# Mutating a minibinder against an archaeal TIGR00725 family protein

The starting design is a helical, 90-residue minibinder that lays its first and fourth helices against an archaeal TIGR00725 family protein. All structures and binding effects here come from computer modelling, not measurement.

Target: MQIGIVGSRKCPELVKSLSLELGMEIGKLGFTLVNGGLGGVMRYSAMGCKKKGGTTVGIIPGMNRGEGNEFLDAEIVTGIGNLRNGIIVRSSDIVIALGGGAGTLSEIALAIDSGKEVLVVEEVNQFPGIEKLGAKILNFDEVLNLLRSLRK

Starting design: SEEELEREFFKPLIDLIAAAKTGDEEERERILREMEENRELYEEVTGADLVSFIIRLYESGIDISPSLLASLIALFAEGDPEEALRLFFN

On binder helix 1, Phe10, Ile14 and Ile17 cover a hydrophobic patch around target Leu105, while Asp15 forms a salt bridge with target Lys132. On helix 4, Ser67 hydrogen-bonds to target Asp113, and Glu78 to the backbone of target Ala102 and Gly103.

## Lysine 11 to alanine, isoleucine 17 to leucine

What comes of removing a charge and reshaping a hydrophobic side chain? The mutant ranks better and becomes the working design. Ala11 still touches target Pro128, possibly without the repulsion lysine meets from target Lys132. Leu17 keeps isoleucine's partners, and binder Ile14 gains target Gly129. Either mutation could be responsible.

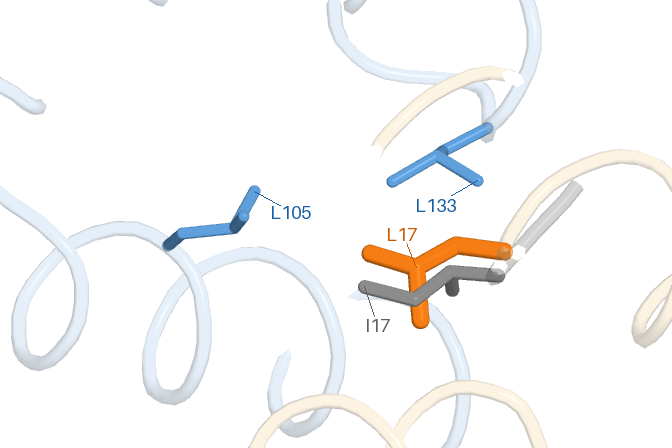
Isoleucine 17 to leucine, old side chain gray and new orange, with target Leu105 and Leu133 in blue. Dashes in these pictures mark polar contacts in a single prediction; a bond that most other predictions lack is treated as absent in the text.

## Phenylalanine 10 to methionine, alanine 70 to glycine

How do two smaller residues fare? The calculation disfavors them. Met10 loses the ring's contact with target Leu105, and Gly70, lacking a methyl group, only grazes target Ser106. Glycine may also loosen the helix.

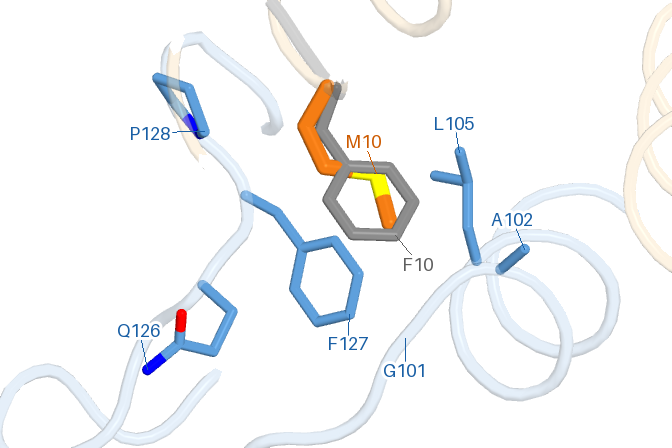
Phenylalanine 10 to methionine, beside target Leu105 and Phe127.

## Glutamate 6 to isoleucine, lysine 21 to arginine, proline 66 to arginine, alanine 70 to threonine

Do arginines and branched side chains suit this surface? This mutant ranks far worse. Arg21 bonds to the target backbone and Arg66 pairs with target Asp113, but binder Ile14, Ala18 and Ser67 each lose some packing. New polar contacts need not improve the whole interface.

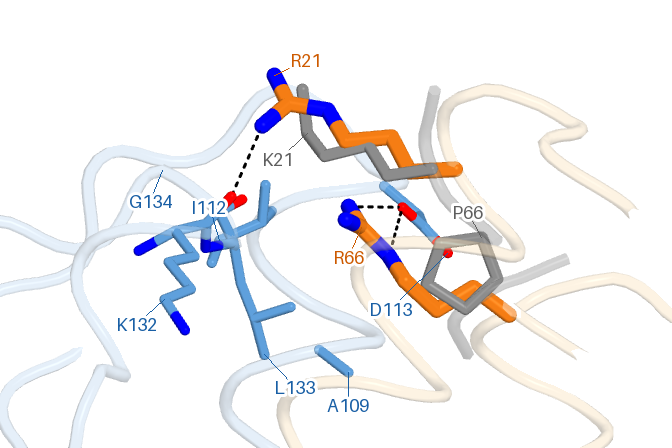
Lysine 21 and proline 66 to arginine, near target Asp113, Lys132 and Leu133.

## Arginine 7 to glutamine, phenylalanine 10 to arginine, leucine 17 to methionine, lysine 21 to phenylalanine

What if helix 1's charged and oily groups are rearranged? Predicted binding is far worse, with no reliable placement on the target. Putting a charge where phenylalanine meets target Leu105 and Phe127 is one plausible cause.

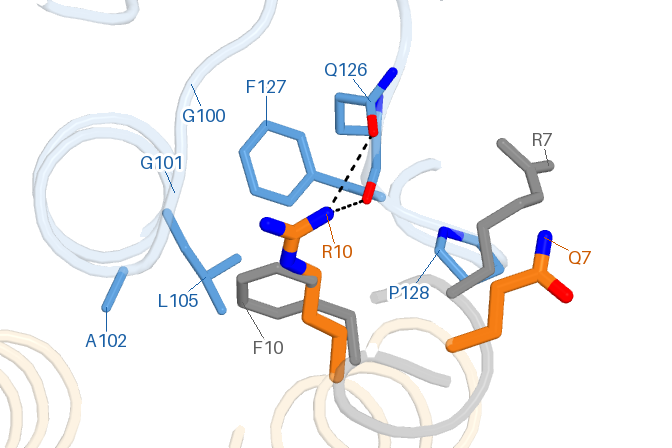
Phenylalanine 10 to arginine and arginine 7 to glutamine, near target Phe127 and Pro128.

## Leucine 17 to isoleucine, proline 66 to glutamate, alanine 70 to arginine, glutamate 78 to tyrosine

Is there room for larger residues along helix 4? This set is strongly disfavored, and its docking is uncertain. Arginine may crowd alanine's place against target Ser106, while tyrosine removes the carboxylate that bonds to the target backbone.

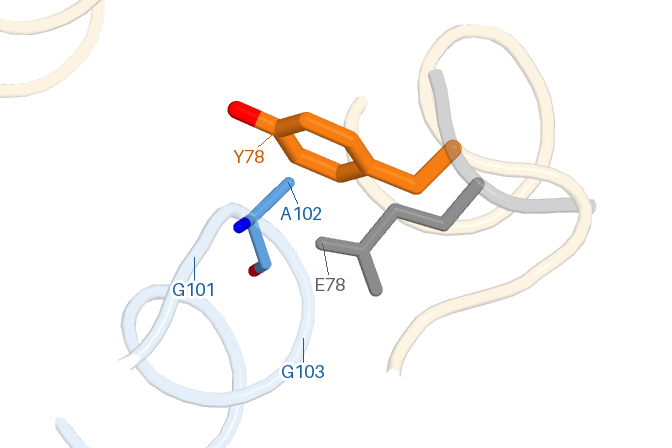
Glutamate 78 to tyrosine, overlaid on the working design's pose beside target Ala102 and Gly103.

## Arginine 7 to methionine, leucine 17 to glycine, serine 67 to tyrosine, glutamate 78 to arginine

What follows from altering both helices this way? The mutant ranks far worse and finds no convincing pose. Glycine removes the side chain that covers target Leu105 and Leu133, though the other mutations all replace hydrogen-bonding residues and may share the blame.

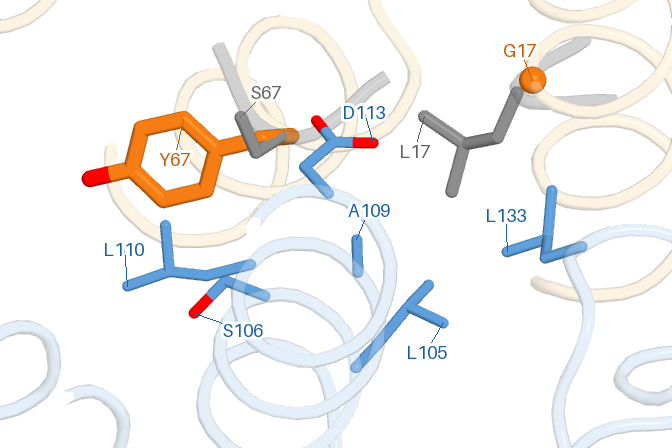
Serine 67 to tyrosine and leucine 17 to glycine, near target Leu105, Asp113 and Leu133.

## Lysine 21 to threonine, serine 65 to threonine

How does a pair of threonines do? It is predicted to destabilize the complex. Thr21 gives up lysine's contact with target Leu133, and Thr65 has no lasting partner. The binder shifts, gaining packing elsewhere but losing Arg7's bond to the backbone of target Asn125.

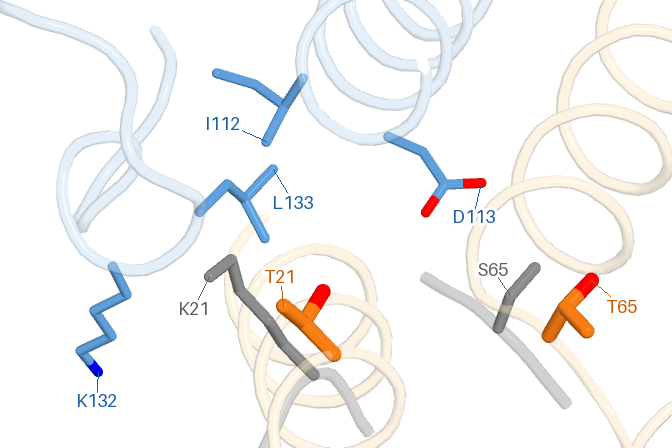
Lysine 21 and serine 65 to threonine, with target Asp113 and Leu133.

## Phenylalanine 10 to valine, alanine 77 to methionine

Can bulk move from helix 1 to helix 4? Here the trade is predicted to be very harmful. Met77 rests against target Ala102, but the short Val10 no longer reaches target Gly101, Ala102 or Leu105, probably leaving that patch underfilled.

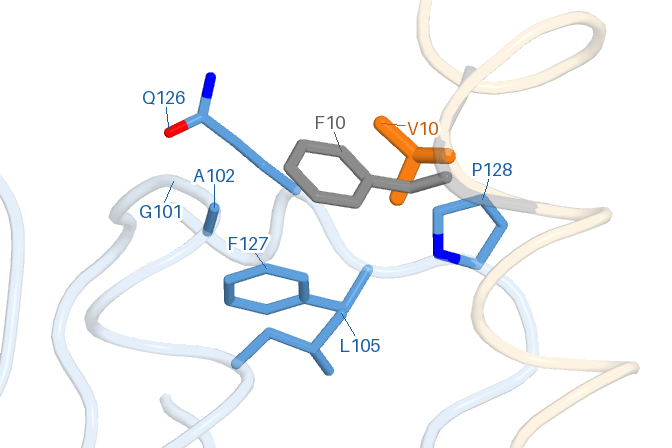
Phenylalanine 10 to valine, beside target Ala102, Leu105 and Phe127.

## Alanine 11 to asparagine, glutamate 78 to arginine

What about an added amide and a reversed charge? The calculation strongly disfavors them and cannot place the binder with confidence. Arginine donates hydrogen bonds, so it probably cannot replace glutamate as an acceptor.

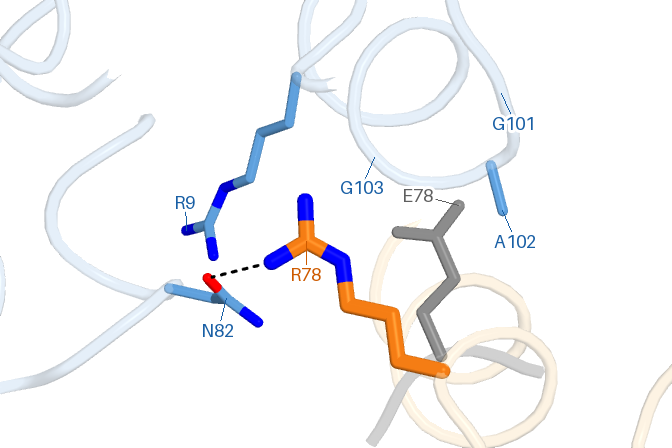
Glutamate 78 to arginine, near target Arg9, Asn82 and Ala102.

## Alanine 11 to valine, alanine 77 to methionine

Does enlarging two alanines help? The mutant is predicted to bind worse. Val11 touches only target Pro128, as alanine does. Met77 settles against target Ala102 while binder Glu78 loses its hold there, suggesting competition for space.

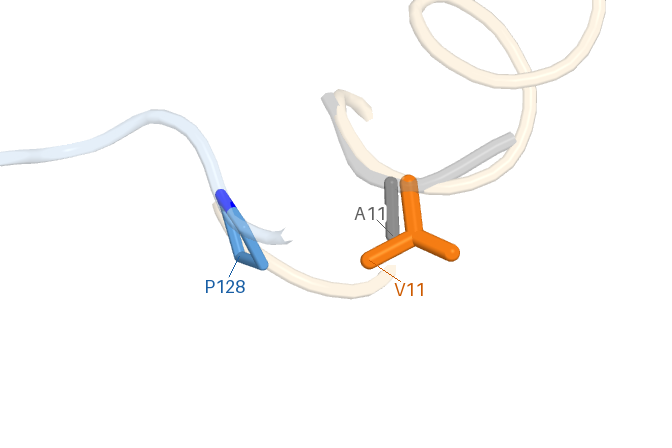
Alanine 11 to valine, beside target Pro128.

## Aspartate 15 to asparagine, alanine 77 to leucine

What happens with one acid neutralized and a leucine added? The result ranks far worse. The salt bridge to target Lys132 becomes a plain hydrogen bond, Leu77 merely brushes target Ala102, and binder Glu78 again lets go of that alanine. Either loss could matter.

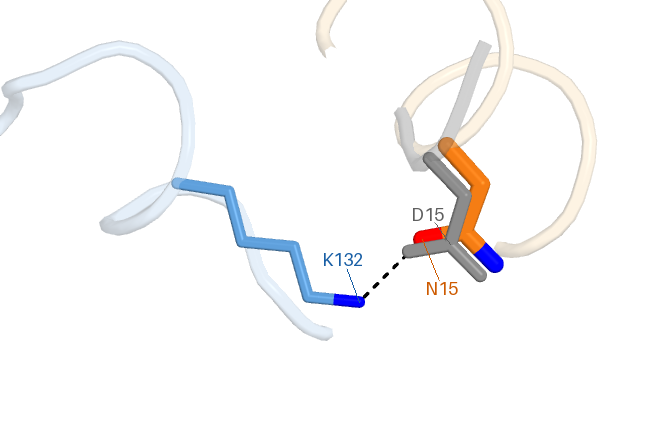
Aspartate 15 to asparagine, beside target Lys132.

## Arginine 7 to phenylalanine, phenylalanine 10 to serine, isoleucine 14 to tryptophan, serine 71 to threonine

Can aromatic rings sit elsewhere on helix 1? This arrangement is predicted to be very harmful and yields no trustworthy pose. Serine likely uncovers the hydrophobic patch, and tryptophan may overfill isoleucine's place among target Leu105, Phe127 and Ile130.

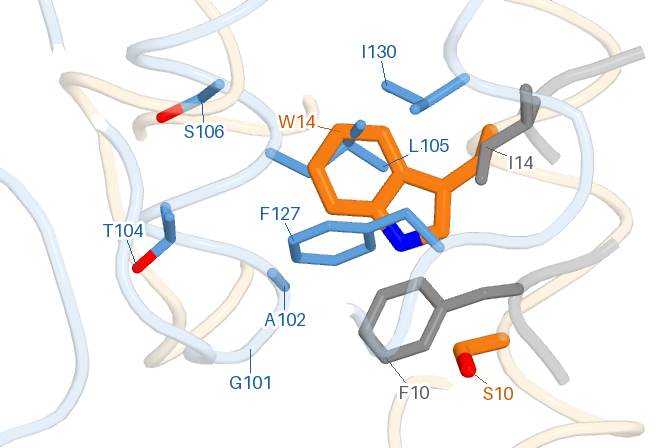
Isoleucine 14 to tryptophan and phenylalanine 10 to serine, overlaid on the working design's pose near target Leu105 and Phe127.

## Aspartate 15 to isoleucine, glutamate 78 to glutamine

Can neutral residues stand in for these acids? Predicted binding becomes far worse. Ile15 abandons target Lys132, and Gln78 bonds to target Asn82 instead of the backbone at target Ala102 and Gly103. One or both charges may be important.

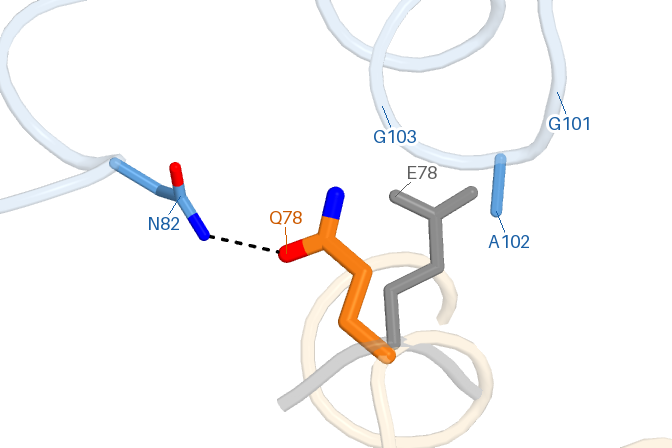
Glutamate 78 to glutamine, with target Asn82, Ala102 and Gly103.

## Threonine 22 to glutamate, glutamate 78 to alanine

What if a negative charge simply moves? The mutant ranks worse. Position 22 stays out of steady contact, and Ala78 loses glutamate's hydrogen bonds. Net charge is unchanged, so the acid's location seems to count.

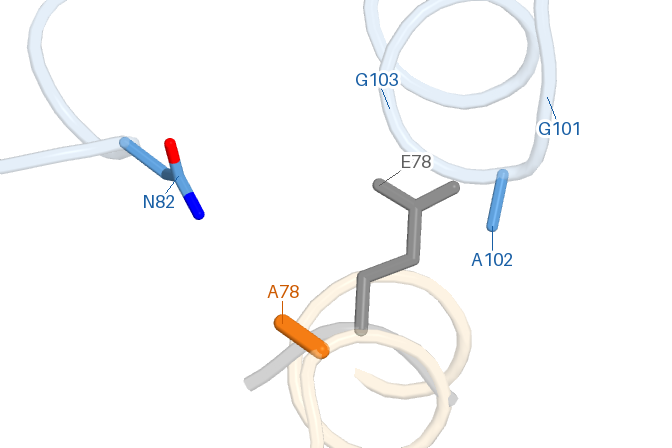
Glutamate 78 to alanine, near target Ala102 and Gly103.

## Phenylalanine 10 to leucine, proline 66 to leucine, serine 67 to glutamate, serine 71 to tryptophan

How do two leucines, an acid and a large ring fare together? The calculation favors this mutant, which becomes the working design. Where serine only skims target Ser106, Trp71 spreads over target Leu83, Gly86 and Leu110. Glu67 trades serine's bonds to target Asp113 for a salt bridge with target Arg90, despite lying near that aspartate's like charge. Leu66 keeps proline's partner, and Leu10 loses target Leu105.

The binder also shifts: Leu17 and Ala70 reach target Ala109, Lys21 reaches target Ile112, and Glu78 now bonds to target Asn82. The added burial and salt bridge plausibly help, but no mutation can be credited alone.

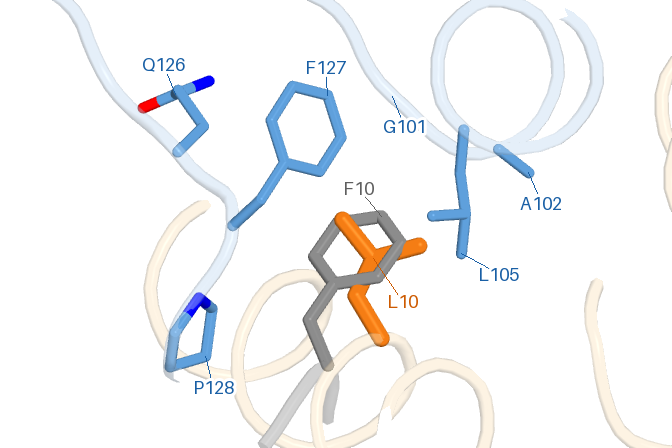
Phenylalanine 10 to leucine, beside target Ala102, Leu105 and Phe127.

## Glutamate 6 to aspartate, alanine 11 to asparagine, alanine 18 to serine, glutamate 78 to methionine

Does the new pose welcome small polar residues and a methionine? They are predicted to destabilize the complex greatly. Met78 touches target Asn82 without glutamate's hydrogen bond, Ser18 loosens from target Lys132, and binder Ile14 and Lys21 lose some packing.

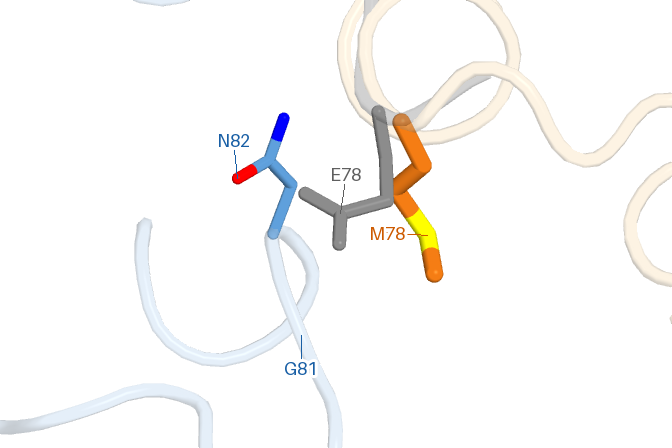
Glutamate 78 to methionine, beside target Gly81 and Asn82.

## Lysine 21 to leucine, glutamate 67 to methionine, alanine 70 to asparagine, glutamate 78 to lysine

What does reworking the interface charges do? This mutant ranks far worse. The polar links to target Arg90, Asn82 and the Leu133 backbone disappear. Asn70 gains a bond to the backbone of target Ser106, but binder Trp71 loses target Gly86 and Leu110.

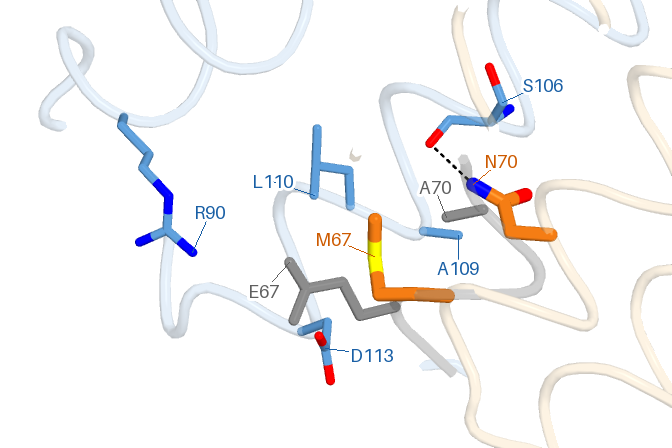
Alanine 70 to asparagine and glutamate 67 to methionine, near target Arg90, Ser106 and Leu110.

## Glutamate 2 to glutamine, glutamate 8 to arginine

Do these two acids early in helix 1 matter? Replacing them is predicted to be harmless, with the ranking about unchanged. Neither position steadily touches the target before or after, and the working design stays as it is.

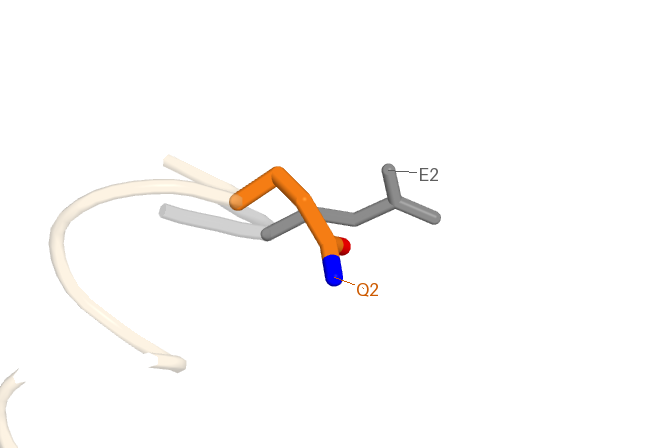
Glutamate 2 to glutamine, with no target residue near enough to draw.

## What this target wants from a binder

The best design combines lysine 11 to alanine and isoleucine 17 to leucine with phenylalanine 10 to leucine, proline 66 to leucine, serine 67 to glutamate and serine 71 to tryptophan. It ranks better than the start, with a confidently modelled interface.

Final design: SEEELEREFLAPLIDLLAAAKTGDEEERERILREMEENRELYEEVTGADLVSFIIRLYESGIDISLELLAWLIALFAEGDPEEALRLFFN

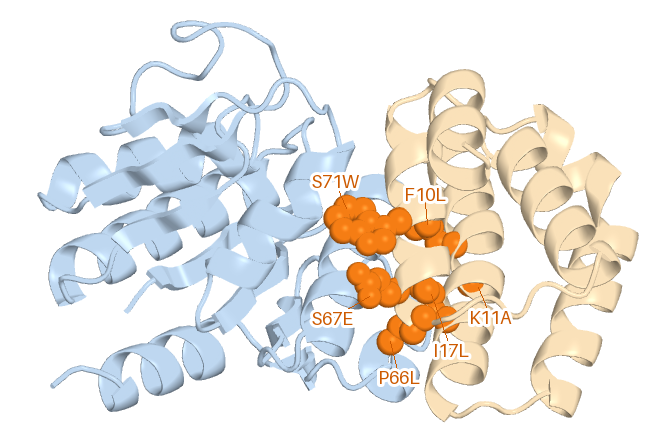
The final complex, target pale blue and binder pale orange, with mutated side chains as orange spheres.

On helix 1, the predictions favor medium-sized hydrophobic residues at 10, 14 and 17, covering target Leu105, Phe127 and Leu133. Around them sit a small residue at 11, an acid at 15 for target Lys132, and lysine at 21. On helix 4, they favor alanine at 70 and 77, glutamates at 67 and 78 facing target Arg90 and Asn82, and Leu66 alongside a large ring at 71.

The calculation disfavors mutants with short or charged residues at 10, added bulk at 70 or 77, or any tested replacement of Asp15, Lys21 or Glu78. Because the mutations come in groups, each preference remains an inference.